# Antibody Fv variants against steroid Delta-isomerase

The target was steroid Delta-isomerase from Pseudomonadota.

Target sequence: MSAQTPERLCTLFTECFGAGDLDALVALYEDQAVLLPQPGHMARGRVAIRASLAAFLAMKGSFRMSPPRVIQGDGIALLFADWTLDAVGPDGSSINLAGQTTDVARRQPDGRWLYAIDSPFGVAGIG

Starting Fv, numbered sequentially along each chain: VH: QVQLVQSGAEVKKPGSSVKVSCKASGGTFLVYPVSWVRQAPGQGLEYLGYILALLGIKRYNQKFKGRVTITADKSTSTAYMELSSLRSEDTAVYYCAREDTPLKTDEKKDYWGQGTMVTVSS VL: DVVMTQSPLSLPVTLGQPASISCRSSQSLLRSNGKTYLYWFQQRPGQSPRRLIYKVSDRDSGVPDRFSGSGSGTDFTLKISRVEAEDVGVYYCMQHLNGRSTFGQGTKLEIK

Co-folded model of the target and the binder:
């Protein structure tokens, strides 16, 4: 599936994450996209992004994301959404991740929207 | 074909530190949590802690009161466990372990390093 | 800490006969999410441990179906329907509840 609007991109992410579909998740990113999976750390390009997304999925947690607030320009959009991921670690401890993601989406030549920048912890993640 | 290879045996004096490495081939090693477990001679298993390096998540067994530090180097796909203020009772084989959790199935299996003997003696 | 108590600690078994190992926890292992995180590991002589069973009864990939796990609450059992020579080793139960994994003392299985 592809996103025909920036808002649809967030919906697709949540659906693909809930399904554990790593290939579909990676396909939501540009080839040269950037993901900041933890404060002060950057995953550039689909190979590094795939590894980070796989780590999030491997937690087998409960992921939730709010509908995004969108600021849309010509072919580019800022997306803001609140999210949580609740899981259990290998030692039985609770892992409760949460943040307000700040994302940049870009319209592609074929009209679909992809993530160019995914910063799950927003300004706090820029370190 | 995942192979976890640990650094070699060490002999240490009380009060010093030891750092054990754990590495696997392939780019997916650090995607899953890497756990550390030890086994004193003739005794059972004891959990030390884990790291999920790509997400910056770490947790330590509080029994060690901050003596254990677990880290990873993403560029070399290597995990490390450092134990400080060594005592004779820290003499043990130290293992790293990783669980593969396939995203699309309920099938699971684990992989363990070969173990690193750490001997603490004066 | 959750204390895990195994019995027996030594288990001599005749080849081809069944074996049963008990593991009791000092408190219920049922989490609020409805799941129980109880595991069984095997350590053959001179080898690293390997997991056999996760979440009480689910076998890891490649583990023979002669191994089965059962139980709930505080009482858990690992059964081997027909013991083979390769099953010699030490078996550990492990739990992780409230952020600390703990192992039982181990049960040494030997062929008599």

All structures and outcomes here were computed predictions, not measurements.

## The heavy-chain loops and the target's P90 turn

Given heavy-chain V to Y at position 31 and P to W at position 102, the binder was predicted to bind far worse than the starting design, which remained the template. V31 in CDR-H1 had rested against the target's helical A51, A54 and A55, while P102 in CDR-H3 had grazed target K60. The mutant could not be placed reliably. Large aromatics may have crowded the helix, but neither edit was tested alone.

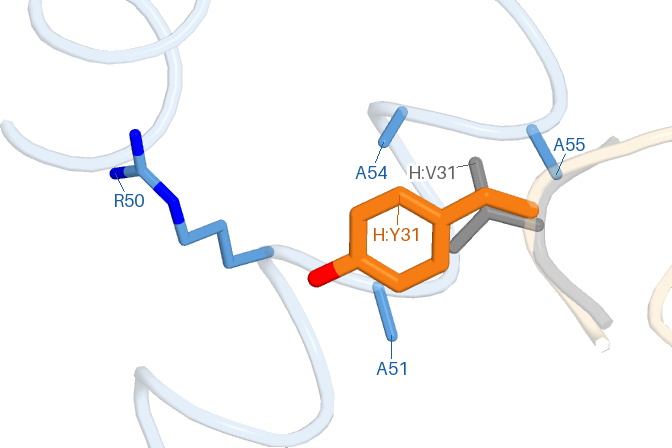
Heavy-chain V to Y at position 31, with the old side chain gray, the new one orange and target R50, A51, A54 and A55 blue. Dashes in these pictures mark polar contacts in a single prediction; the discussion ignores those that don't recur across predictions.

With light-chain S to R at position 101, the binder was expected to bind far less tightly. This CDR-L3 serine had just reached the target's turn at P90 and D91, and the mutant gave no dependable structure. Arginine might seem a natural partner for aspartate, but there was probably too little room.

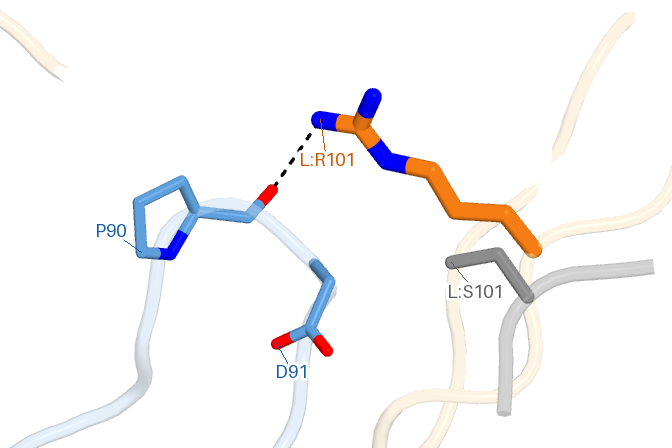
Light-chain S to R at position 101, beside target P90 and D91.

The mutant with heavy-chain R to H at position 59 and light-chain R to S at position 31 showed much weaker predicted binding than the template. Heavy-chain R59 had skimmed target D91 and S93; light-chain R31 had lain against target V88 and hydrogen-bonded to the G92 backbone. Shorter side chains may have lacked the reach, though no trustworthy pose emerged to show it.

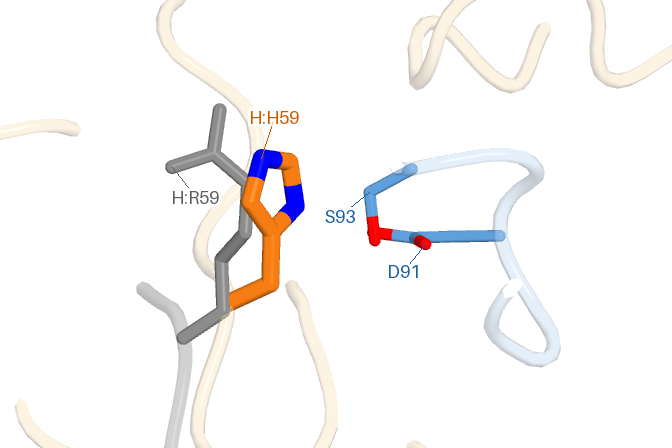
Heavy-chain R to H at position 59, beside target D91 and S93.

## CDR-H1 and CDR-L3

For heavy-chain L to G at position 30, the computed binding verdict was strongly favorable, and this mutant became the template. The leucine had made no consistent contact, and glycine only brushed target A55. Heavy-chain T101 traded its contact with target K60 for a hydrogen bond to the A58 backbone, while heavy-chain V31 and G56 lost interactions with target A55 and Q38, respectively. These shifts hardly explained so large a gain; perhaps glycine let CDR-H1 adopt a more comfortable shape.

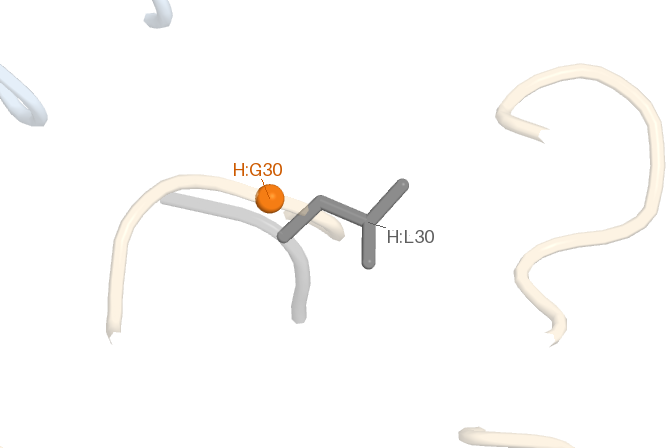
Heavy-chain L to G at position 30, with no target residue near enough to draw.

Given light-chain S to F at position 101, the binder was predicted to bind worse. Phenylalanine pressed against target P90 and D91, which serine had only grazed, and light-chain H96 gained a hydrogen bond to the target's G92 backbone. However, heavy-chain T101 lost its bond to target A58, suggesting that the extra bulk shifted the binder.

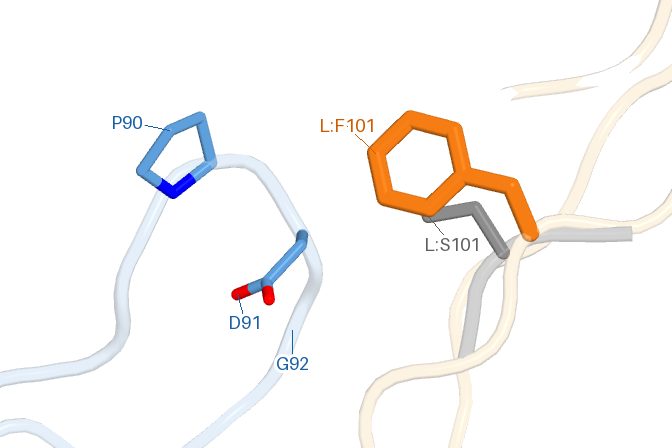
Light-chain S to F at position 101, beside target P90, D91 and G92.

With heavy-chain V to E at position 31 and light-chain L to V at position 97, the binder was expected to bind less tightly. Glutamate kept valine's contact with target A54 and added A55, but heavy-chain T101 again lost its bond to target A58. Light-chain position 97 made no lasting contact either way. An alanine-rich surface probably suited a charge poorly, although the edits were not separated.

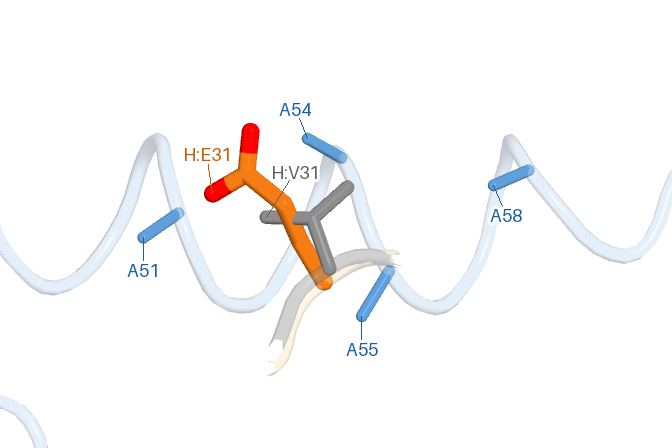
Heavy-chain V to E at position 31, beside target A51, A54, A55 and A58.

## The glycines of CDR-H2 and CDR-L3

The mutant with heavy-chain G to T at position 56 showed much weaker modelled binding than the template. Glycine had lightly touched target Q38, and threonine hydrogen-bonded to it. Meanwhile, heavy-chain A53 lost its backbone bond to that glutamine, and heavy-chain T101 its bond to target A58. A branched side chain may have distorted the CDR-H2 turn.

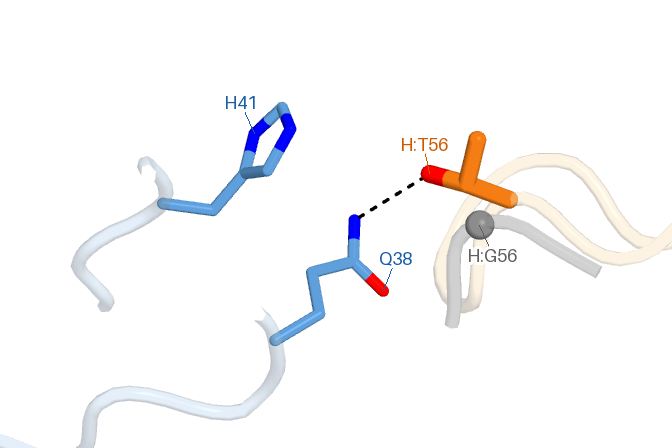
Heavy-chain G to T at position 56, beside target Q38 and H41.

For light-chain G to N at position 99, the predicted binding verdict was unfavorable. Glycine had skirted target D91, G92 and S93, whereas asparagine settled against S93. Heavy-chain V31 regained target A55, but heavy-chain T101 lost its bond to target A58. Possibly a side chain here kept CDR-L3 from following the target's turn.

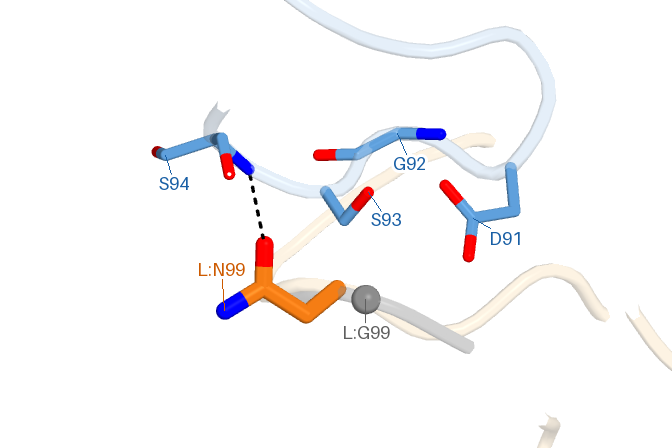
Light-chain G to N at position 99, beside target D91, G92, S93 and S94.

Given heavy-chain G to V at position 56 and light-chain R to Q at position 100, the binder was predicted to bind far worse. Light-chain position 100 stayed in marginal contact with target D91. Valine leaned on target Q38 and H41, and backbone bonding to Q38 moved from heavy-chain A53 and L54 to L55. The resemblance to the threonine mutant pointed to position 56, without clearing the light-chain edit.

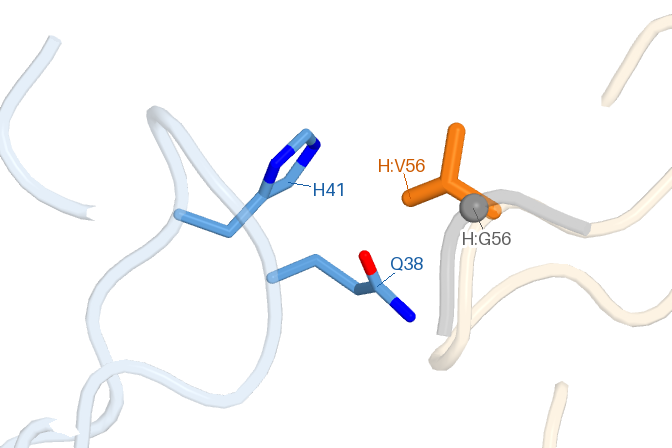
Heavy-chain G to V at position 56, beside target Q38 and H41.

## CDR-H3 and the base of CDR-H2

With heavy-chain P to D at position 102, the binder was expected to bind more tightly, and the edit joined the template. Aspartate formed no salt bridge with target K60 and scarcely met it. Instead, the backbone hydrogen bond to K60 passed from position 102 to heavy-chain L103, which also reached target A54. Removing proline's constraint plausibly let the loop resettle. Heavy-chain T101 returned to target K60 and gave up its A58 bond, so that bond was apparently dispensable.

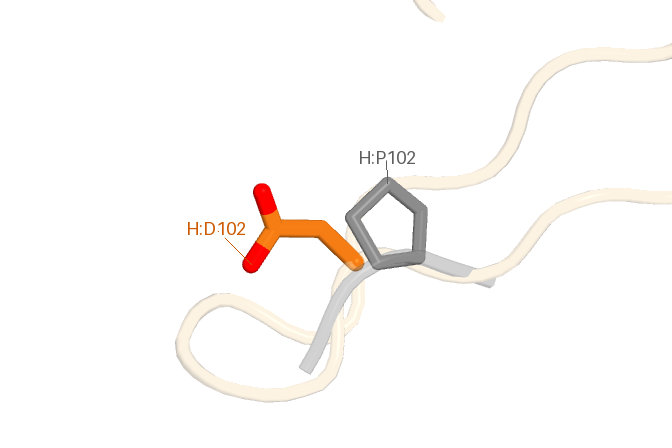
Heavy-chain P to D at position 102, with no target residue near enough to draw.

The mutant with heavy-chain Y to H at position 50 showed much weaker predicted binding than the template. Tyrosine had lain against target P90 and D91, and with histidine no reliable complex emerged. The smaller, more polar ring probably supported that turn poorly.

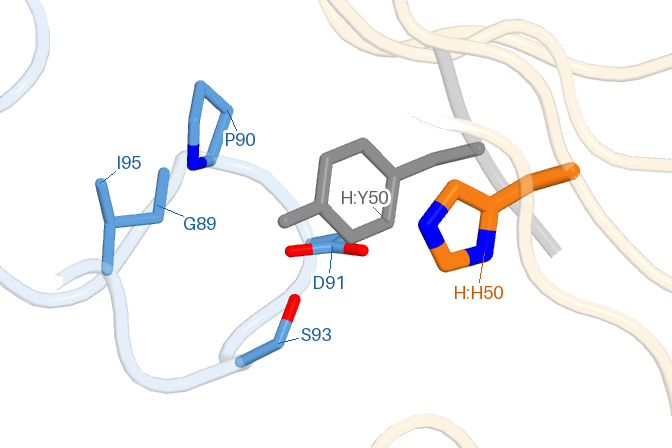
Heavy-chain Y to H at position 50, beside target G89, P90, D91, S93 and I95.

For heavy-chain Y to I at position 50 with light-chain S to G at position 101, the computed binding verdict was strongly unfavorable. Isoleucine still met target P90 and D91, while glycine lost serine's faint contact with D91. Hydrogen bonds from light-chain H96 to target P90 and heavy-chain L103 to target K60 disappeared. New contacts, including a salt bridge from heavy-chain D106 to target K60, did not compensate. This fitted a preference for tyrosine, though either edit could have contributed.

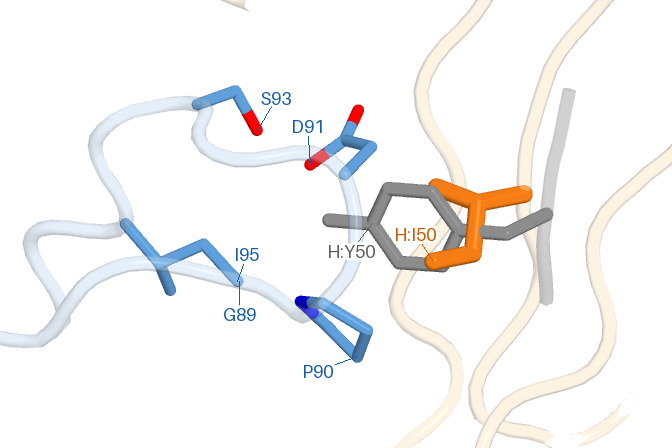
Heavy-chain Y to I at position 50, beside target G89, P90, D91, S93 and I95.

Given heavy-chain T to V at position 101, the binder was predicted to bind about the same, so the template kept threonine. Valine retained the contact with target K60 and added A58, while heavy-chain D106 formed a salt bridge with that lysine. In this template, shape seemingly mattered more than the hydroxyl.

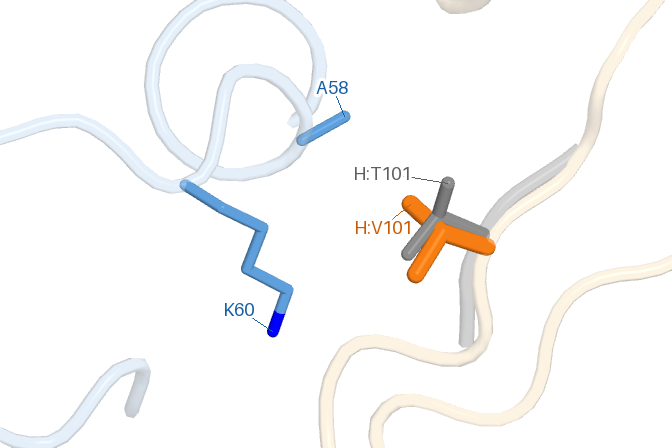
Heavy-chain T to V at position 101, beside target A58 and K60.

## The cleft between the chains

With heavy-chain S to F at position 35 and light-chain H to Y at position 96, the binder was expected to bind more tightly, and both edits were carried forward. Phenylalanine sat against target P90, which serine had hardly reached. Tyrosine gave up histidine's hydrogen bonds to the target's P90 and D91 backbone and lay along D91, G92 and S93. Heavy-chain Y50 also gained contacts with target G89 and I95 and a hydrogen bond to S93. The aromatics may have enclosed the turn more snugly, but neither could be credited alone.

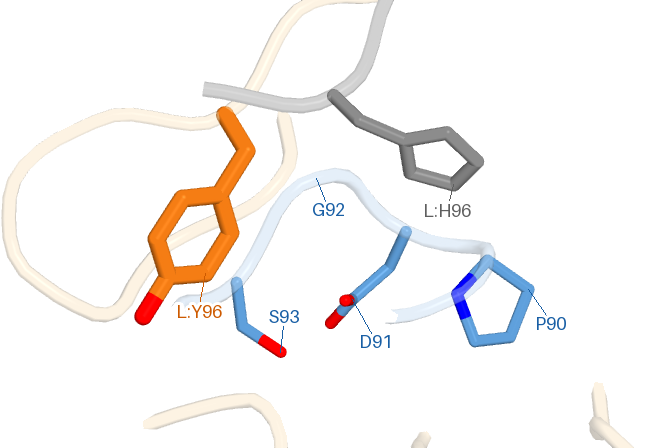
Light-chain H to Y at position 96, beside target P90, D91, G92 and S93.

The mutant with heavy-chain P to G at position 33 and light-chain R to H at position 31 showed much weaker modelled binding than the template. Proline had nestled against target P90, arginine had hydrogen-bonded to the target's G92 backbone, and neither replacement held a contact. Heavy-chain Y50 also lost target G89 and I95, and light-chain Y39 lost target D91, suggesting a looser fit around the whole turn.

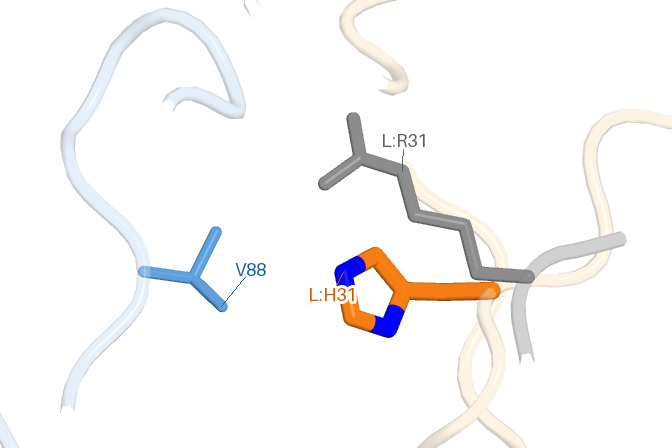
Light-chain R to H at position 31 near target V88, with the old binder laid onto the new pose.

## What this target wants from a binder

The best design, predicted to bind far better than the start, carried heavy-chain L to G at position 30, S to F at position 35 and P to D at position 102, plus light-chain H to Y at position 96. Its interface was modelled with confidence.

Final sequence: VH: QVQLVQSGAEVKKPGSSVKVSCKASGGTFGVYPVFWVRQAPGQGLEYLGYILALLGIKRYNQKFKGRVTITADKSTSTAYMELSSLRSEDTAVYYCAREDTDLKTDEKKDYWGQGTMVTVSS VL: DVVMTQSPLSLPVTLGQPASISCRSSQSLLRSNGKTYLYWFQQRPGQSPRRLIYKVSDRDSGVPDRFSGSGSGTDFTLKISRVEAEDVGVYYCMQYLNGRSTFGQGTKLEIK

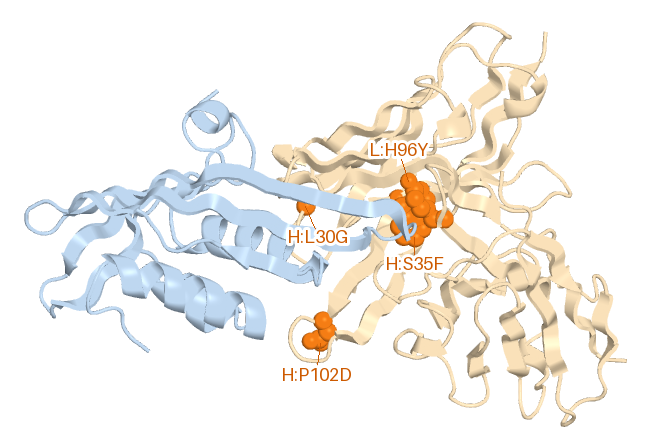
The final complex, with the target pale blue, the binder pale orange and side chains that differ from the start as orange spheres.

The predictions favored a largely aromatic cradle around the target's P90 turn: heavy-chain P33, F35, Y47 and Y50 with light-chain Y39 and Y96, plus the long light-chain R31 reaching the target's G92 backbone. Along the target's helix, they favored nonpolar side chains at heavy-chain V31, L54, L55 and L103. Target Q38 was held by the CDR-H2 backbone, and target K60 by the CDR-H3 backbone and acidic heavy-chain D106.

They also favored glycine at heavy-chain positions 30 and 56 and light-chain position 99, and aspartate over proline at heavy-chain position 102; threonine or valine served at heavy-chain position 101. They disfavored bulk at light-chain position 101, branched residues at heavy-chain position 56 and the tested replacements of heavy-chain Y50. An added local contact often came with weaker predicted binding when backbone hydrogen bonds elsewhere were disturbed.